# Mutating a nanobody against a Spo0A-like protein

A phenylalanine at the very end of the target chain marked one edge of the binding site, which otherwise lay mostly on helices, with hydrophobic side chains flanked by charged ones. The target was the sporulation initiation factor Spo0A-like protein of Longibaculum muris, possibly a single domain of it. All structures and binding effects here were model predictions, and experiments might show otherwise.

Target sequence: MFNIRKQCVINSIKEIAKREGMTVAEVQEHFRGVIEEVRTSDDPEQQAMYCKLFGRKTPTPEEFIYVLSKQTGKVRF

Starting nanobody: EVQLQESGGGLVQAGGSLRLSCAASGSTLSAYLMGWYRQAPGKQREVVAVINLFDETEYVDSVKGRFTISRDNAKNTVYLQMNSLKPEDTAVYYCNVARVSRLLYGEWGKGTLVTVSS

Residues were numbered sequentially along each chain, not by an antibody scheme. At the start, the binder's CDR1 loop met target Glu20 and Leu68, CDR2 met target Ile16 and Arg19, CDR3 reached target Val38 and Met49, and two framework valines lay against target Phe77. All mutations were in the binder, and each variant was compared with the template, the best design up to that point.

## Tyrosine 105 to asparagine

Predicted binding was essentially unchanged. In CDR3, Tyr105 had only grazed target Glu45, and asparagine made no lasting contact, so little appeared to be at stake. Neighboring Leu104 lost contact with target Gln71. The starting design remained the template.

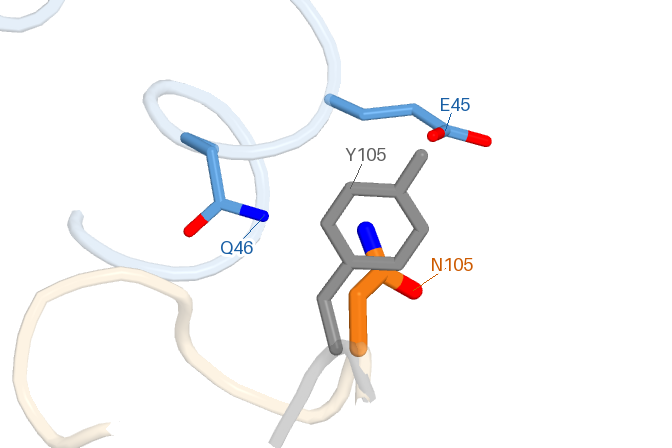
Tyrosine 105 to asparagine near target Glu45 and Gln46, with old side chains gray, new ones orange and target residues blue. These views use one predicted model apiece and draw its polar contacts as dashes; the text goes by what most predictions agree on, which may be fewer bonds.

## Serine 30 to arginine, valine 50 to aspartate, leucine 104 to asparagine

This variant was predicted to bind more weakly, and could not be placed reliably on the target. Ser30 had no steady partner, but Val50 had rested on target Val75 and Leu104 on target Gln71. A charge beside a hydrophobic valine may have been costly, although the three effects were inseparable.

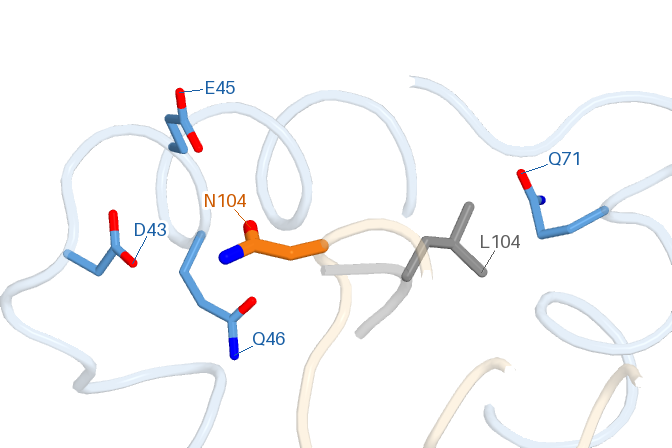
Leucine 104 to asparagine near target Asp43, Glu45, Gln46 and Gln71.

## Asparagine 52 to phenylalanine, tyrosine 59 to phenylalanine

Predicted affinity decreased, and the binding geometry became uncertain. In CDR2, Asn52 had lain against target Thr72, while Tyr59 only brushed target Phe77. A bulky ring at 52 might have crowded the helix, but neither mutation was tested alone.

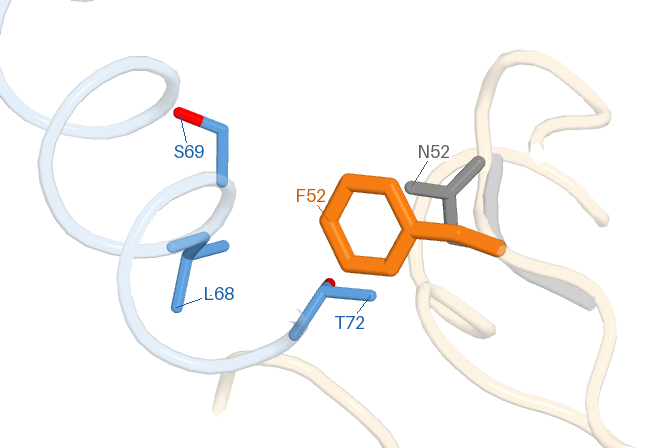
Asparagine 52 to phenylalanine, overlaid on the template's pose, with target Leu68, Ser69 and Thr72.

## Serine 101 to tryptophan, arginine 102 to histidine

The pair was predicted to destabilize the complex, and no dependable arrangement emerged. Ser101 had formed a backbone hydrogen bond with target Gln46, which Arg102 scarcely reached. Tryptophan may have been too large for this close approach of CDR3.

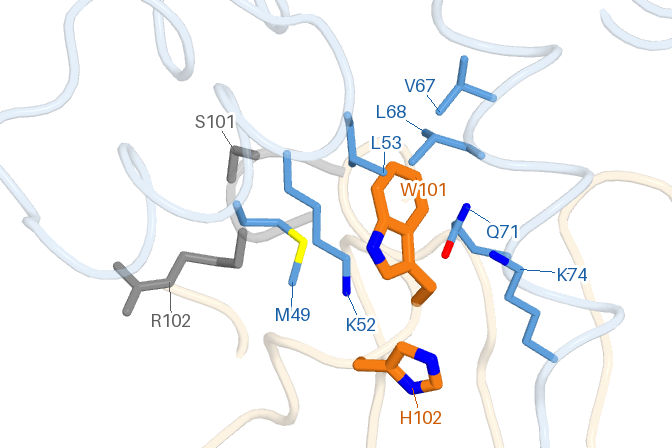
Serine 101 to tryptophan and arginine 102 to histidine, overlaid on the template's pose, near target Met49, Leu53, Leu68 and Gln71.

## Tyrosine 32 to leucine, valine 100 to tryptophan, leucine 103 to tyrosine

Predicted affinity stayed about level, and the template was retained. Leu32 kept contact with target Leu68 but gave up tyrosine's hydrogen bonding to the target backbone. Trp100 traded target Phe31 and Val34 for Val38, Gln46, Met49 and Phe64, while Tyr103 kept only target Met49. Tryptophan thus took over surface that Leu103 had covered, so gains and losses perhaps canceled.

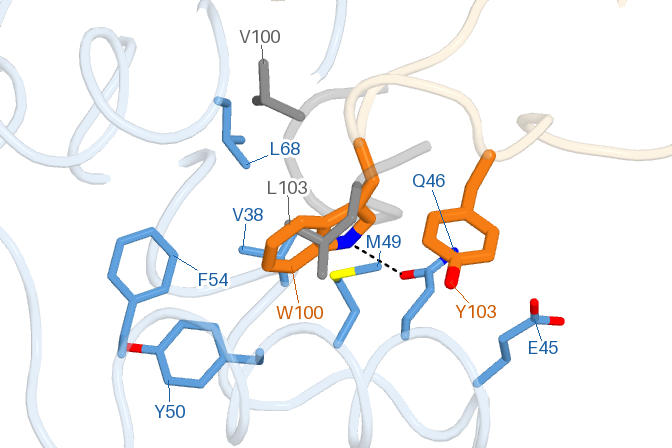
Valine 100 to tryptophan and leucine 103 to tyrosine, with the old binder overlaid on the new pose, near target Val38, Gln46 and Met49.

## Tyrosine 59 to leucine, serine 101 to tryptophan

Predicted binding was reduced, with no trustworthy placement. Tyr59 had been marginal to the interface, whereas Ser101 bonded to target Gln46. Two weaker variants now shared Trp101, making its bulk a suspect without isolating it.

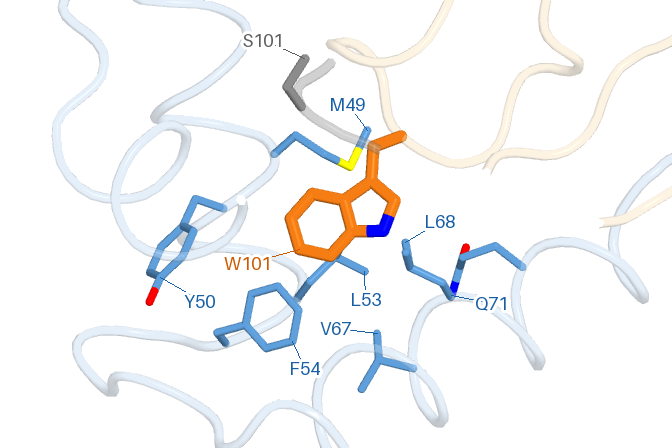
Serine 101 to tryptophan, overlaid on the template's pose, near target Met49, Tyr50, Leu53 and Leu68.

## Tyrosine 32 to aspartate, aspartate 55 to asparagine

These mutations were predicted to weaken binding, and left the binder's position unresolved. Aspartate could not replace the Tyr32 ring against target Leu68, and neutral asparagine could not maintain the Asp55 salt bridge to target Arg19. Either loss might have been responsible.

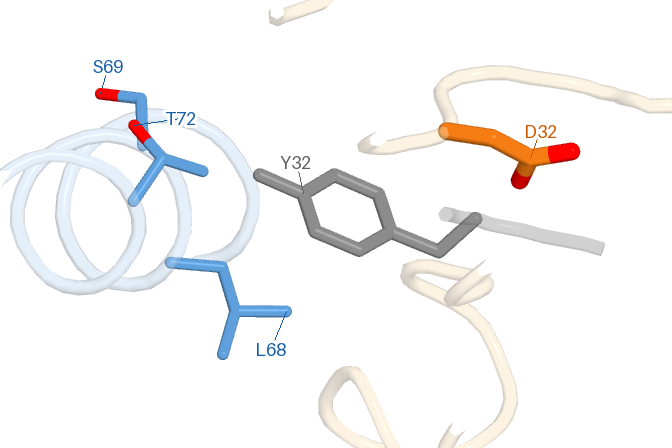
Tyrosine 32 to aspartate beside target Leu68, Ser69 and Thr72.

## Leucine 53 to isoleucine, phenylalanine 54 to valine, glutamate 58 to lysine

This CDR2 variant was predicted to bind more tightly and became the template. Ile53 preserved the backbone hydrogen bond to target Arg19 but moved from target Ile16 to Phe31. Val54 kept target Ile16 while releasing Ser12 and Ile65, and Lys58 lay on target Phe77 as glutamate had. Asn52 gained a hydrogen bond to the backbone of target Ser69. Compact branched side chains may have seated the loop better, though no single mutation could be credited.

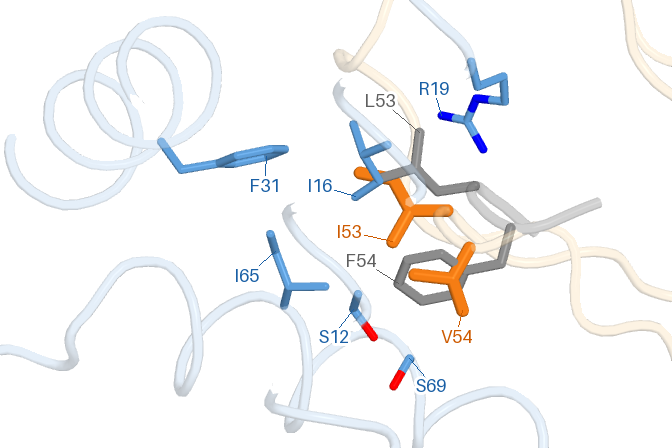
Leucine 53 to isoleucine and phenylalanine 54 to valine among target Ser12, Ile16, Arg19 and Phe31.

## Leucine 29 to isoleucine, leucine 104 to tryptophan, tyrosine 105 to arginine

Predicted affinity decreased sharply, and no reliable complex was obtained. In the new template, Leu29 nestled among target Ile16, Glu20, Met22, His30 and Phe31. Leu104 touched target Glu45 and Met49, and Tyr105 hydrogen-bonded to that glutamate. Disturbing CDR1 and CDR3 together probably left too little support.

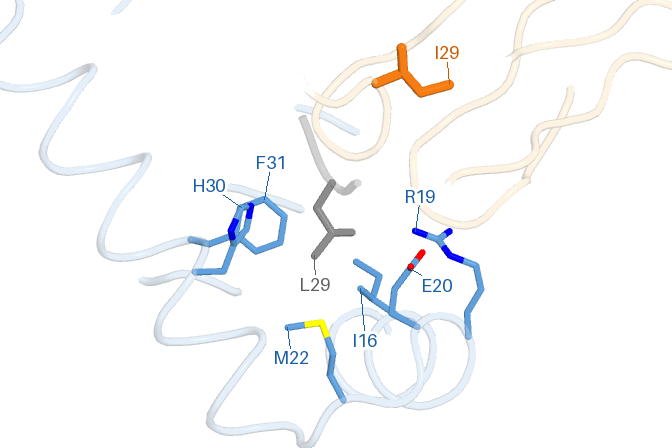
Leucine 29 to isoleucine, overlaid on the template's pose, near target Glu20, Met22, His30 and Phe31.

## Leucine 103 to proline, leucine 104 to isoleucine, tyrosine 105 to lysine

The variant was predicted to bind much more weakly, in no well-defined orientation. Leu103 had covered target Val38, Met49 and Tyr50, with a backbone hydrogen bond to target Gln46. Proline lacks both leucine's reach and an amide hydrogen, which may have mattered, as may the changes at 104 and 105 beside target Glu45.

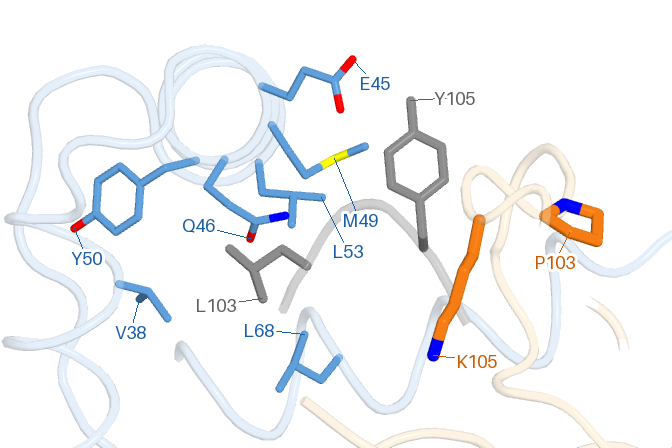
Leucine 103 to proline and tyrosine 105 to lysine, overlaid on the template's pose, near target Val38, Glu45, Gln46 and Met49.

## Leucine 33 to alanine, aspartate 55 to proline, tyrosine 105 to phenylalanine

Predicted binding was greatly reduced, and the docking was uncertain. Each loop gave something up: the bulk of Leu33 against target Gln71 and Thr72, the charge of Asp55 opposite target Arg19, and the hydroxyl of Tyr105 near target Glu45. Their separate costs were unknown.

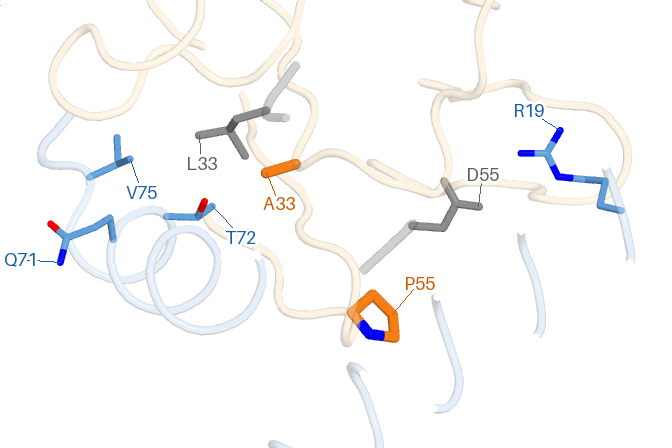
Leucine 33 to alanine and aspartate 55 to proline near target Arg19, Gln71, Thr72 and Val75.

## Leucine 104 to glycine

This mutation was predicted to stabilize the complex and was carried forward. Leucine had lain against target Glu45 and Met49, whereas glycine only skimmed the methionine. Hydrogen bonds from Tyr105 to target Glu45 and from Leu29 to target His30 also vanished. The contacts therefore did not explain the gain; glycine's flexibility may have relieved strain in CDR3.

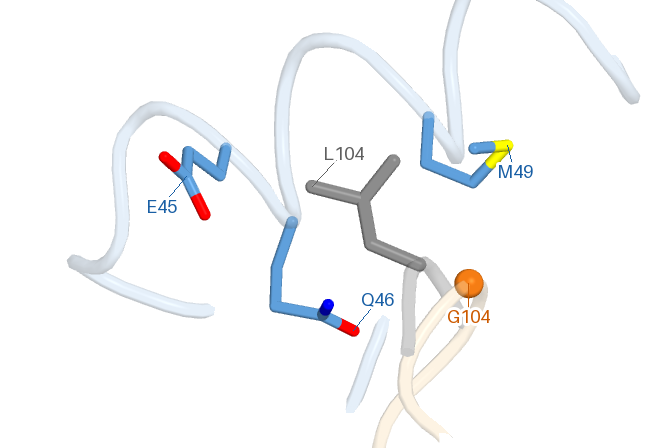
Leucine 104 to glycine beside target Glu45, Gln46 and Met49.

## Serine 101 to proline

Proline was predicted to destabilize the complex severely. Serine had lightly touched target Val34, Glu37, Val38 and Gln46. Proline settled on target Met49, the binder shifted, and Leu29 lost target Glu20 and Met22. A rigid backbone in CDR3 apparently displaced even CDR1.

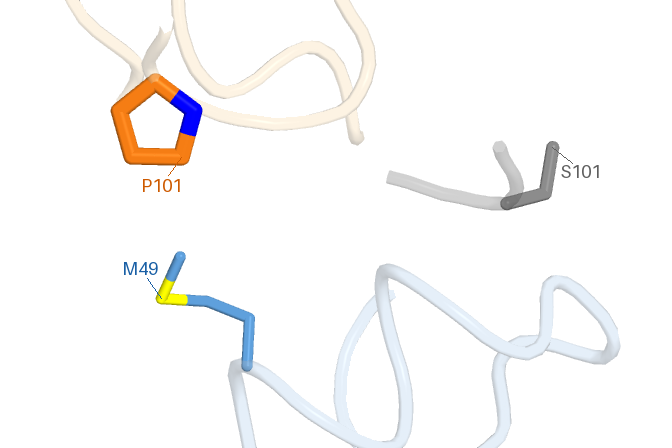
Serine 101 to proline, with the old binder overlaid on the new pose, beside target Met49.

## Serine 30 to asparagine, serine 101 to proline

Predicted affinity again decreased steeply. Previously unengaged, position 30 now touched target Val34, and Pro101 met target Met49, Leu68 and Gln71. The binder moved again, separating Leu29 from target Met22. New contacts, including a salt bridge from Arg102 to target Glu45, did not offset the apparent cost of proline.

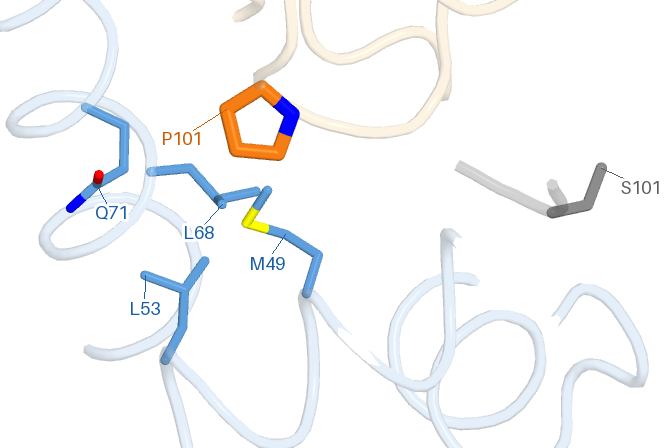
Serine 101 to proline, with the old binder overlaid on the new pose, near target Met49, Leu53, Leu68 and Gln71.

## Serine 30 to asparagine, valine 100 to alanine

Predicted binding was practically unchanged, so the template stood. Asn30 reached target Phe31, while Ala100 kept target Phe64 but lost valine's contacts with target Val34 and Leu68. New bonds from Arg102 to target Asp43 and from Tyr105 to target Glu45 may have compensated.

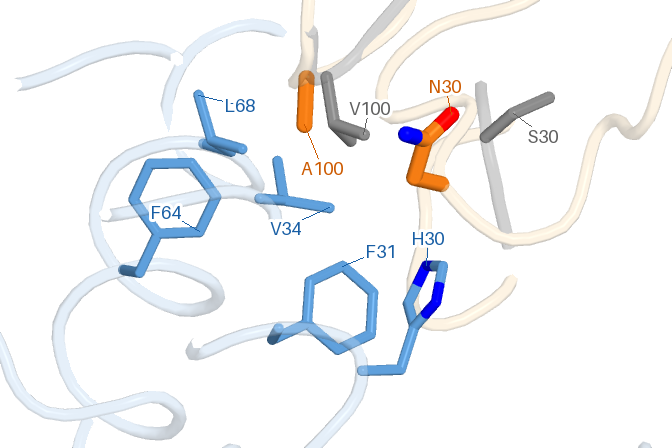
Serine 30 to asparagine and valine 100 to alanine near target Phe31, Val34, Phe64 and Leu68.

## Tyrosine 32 to glutamate

Glutamate was predicted to weaken binding greatly. It touched target Leu68 and Gln71 just as tyrosine had, but placed a charge against a hydrophobic surface, probably at the cost of shedding water. This fitted the earlier variants, in which Asp32 accompanied a predicted loss and Leu32 did not.

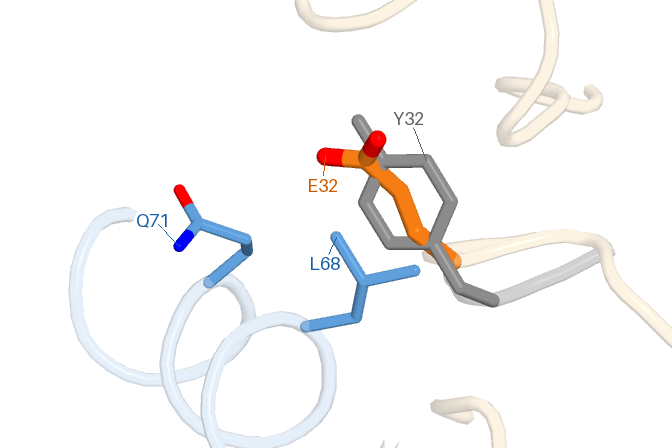
Tyrosine 32 to glutamate against target Leu68 and Gln71.

## Threonine 28 to leucine, valine 100 to alanine

Predicted affinity increased, and this variant became the template. Leu28 gave up threonine's hydrogen bond to target Glu20 and found no steady partner, while Ala100 again retained only target Phe64. Elsewhere, Ile53 gained target Ser69 and Val54 regained target Ile16. The benefit may have been an indirect reseating of CDR2, attributable to neither mutation alone.

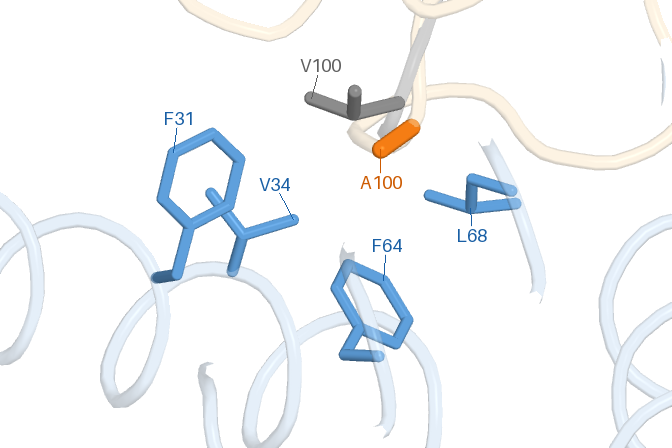
Valine 100 to alanine among target Phe31, Val34, Phe64 and Leu68.

## Leucine 29 to isoleucine

On its own, this mutation was predicted to weaken binding. Isoleucine touched the same target residues, Glu20, Met22 and His30, but Val54 lost target Ile16 and Tyr105 lost packing on target Asp43 and Gln46. Branching nearer the backbone may have nudged the binder out of alignment.

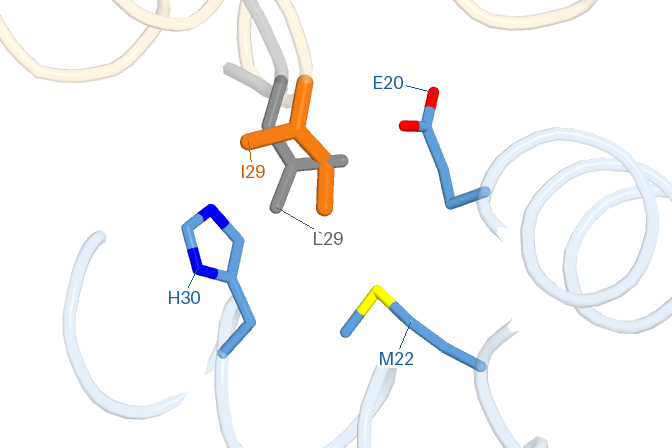
Leucine 29 to isoleucine among target Glu20, Met22 and His30.

## Asparagine 52 to threonine

Predicted binding was reduced. Asn52 had hydrogen-bonded to target Thr72 and the backbone of target Ser69; threonine merely rested against Thr72. The shorter side chain probably could not bridge both partners.

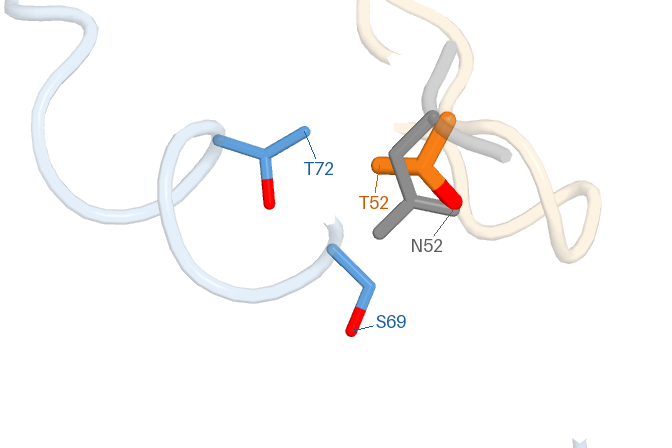
Asparagine 52 to threonine beside target Ser69 and Thr72.

## What the predictions favored

The best design carried Leu28, Ile53, Val54, Lys58, Ala100 and Gly104. It was predicted to bind far more tightly than the starting nanobody, with a confidently modeled interface.

Final nanobody: EVQLQESGGGLVQAGGSLRLSCAASGSLLSAYLMGWYRQAPGKQREVVAVINIVDETKYVDSVKGRFTISRDNAKNTVYLQMNSLKPEDTAVYYCNVARASRLGYGEWGKGTLVTVSS

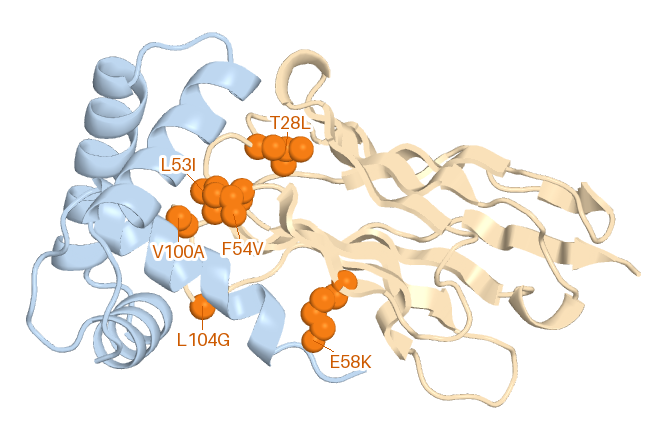
The final complex, with the target pale blue, the binder pale orange and side chains differing from the start as orange spheres.

The predictions favored leucine at binder position 29 against target Glu20, Met22 and His30, and an uncharged, largely hydrophobic side chain at 32 on target Leu68. In CDR2 they favored Asn52 bridging target Ser69 and Thr72, with branched hydrophobic residues at 53 and 54 near target Phe31 and Ile16. Asp55 stayed paired with target Arg19, and Val47, Val50, Lys58 and Val60 covered target Val75 and Phe77, though these contacts were never tested singly.

In CDR3, the favored arrangement set Leu103 on target Val38, Met49 and Tyr50, with glycine at 104, while position 100 tolerated both small and large hydrophobic residues. The clearest choices to avoid were an acidic residue at 32, proline at 101, isoleucine at 29 and threonine at 52. Tryptophan at 101 and removal of the charge at 55 also looked unfavorable, but only in combination with other mutations.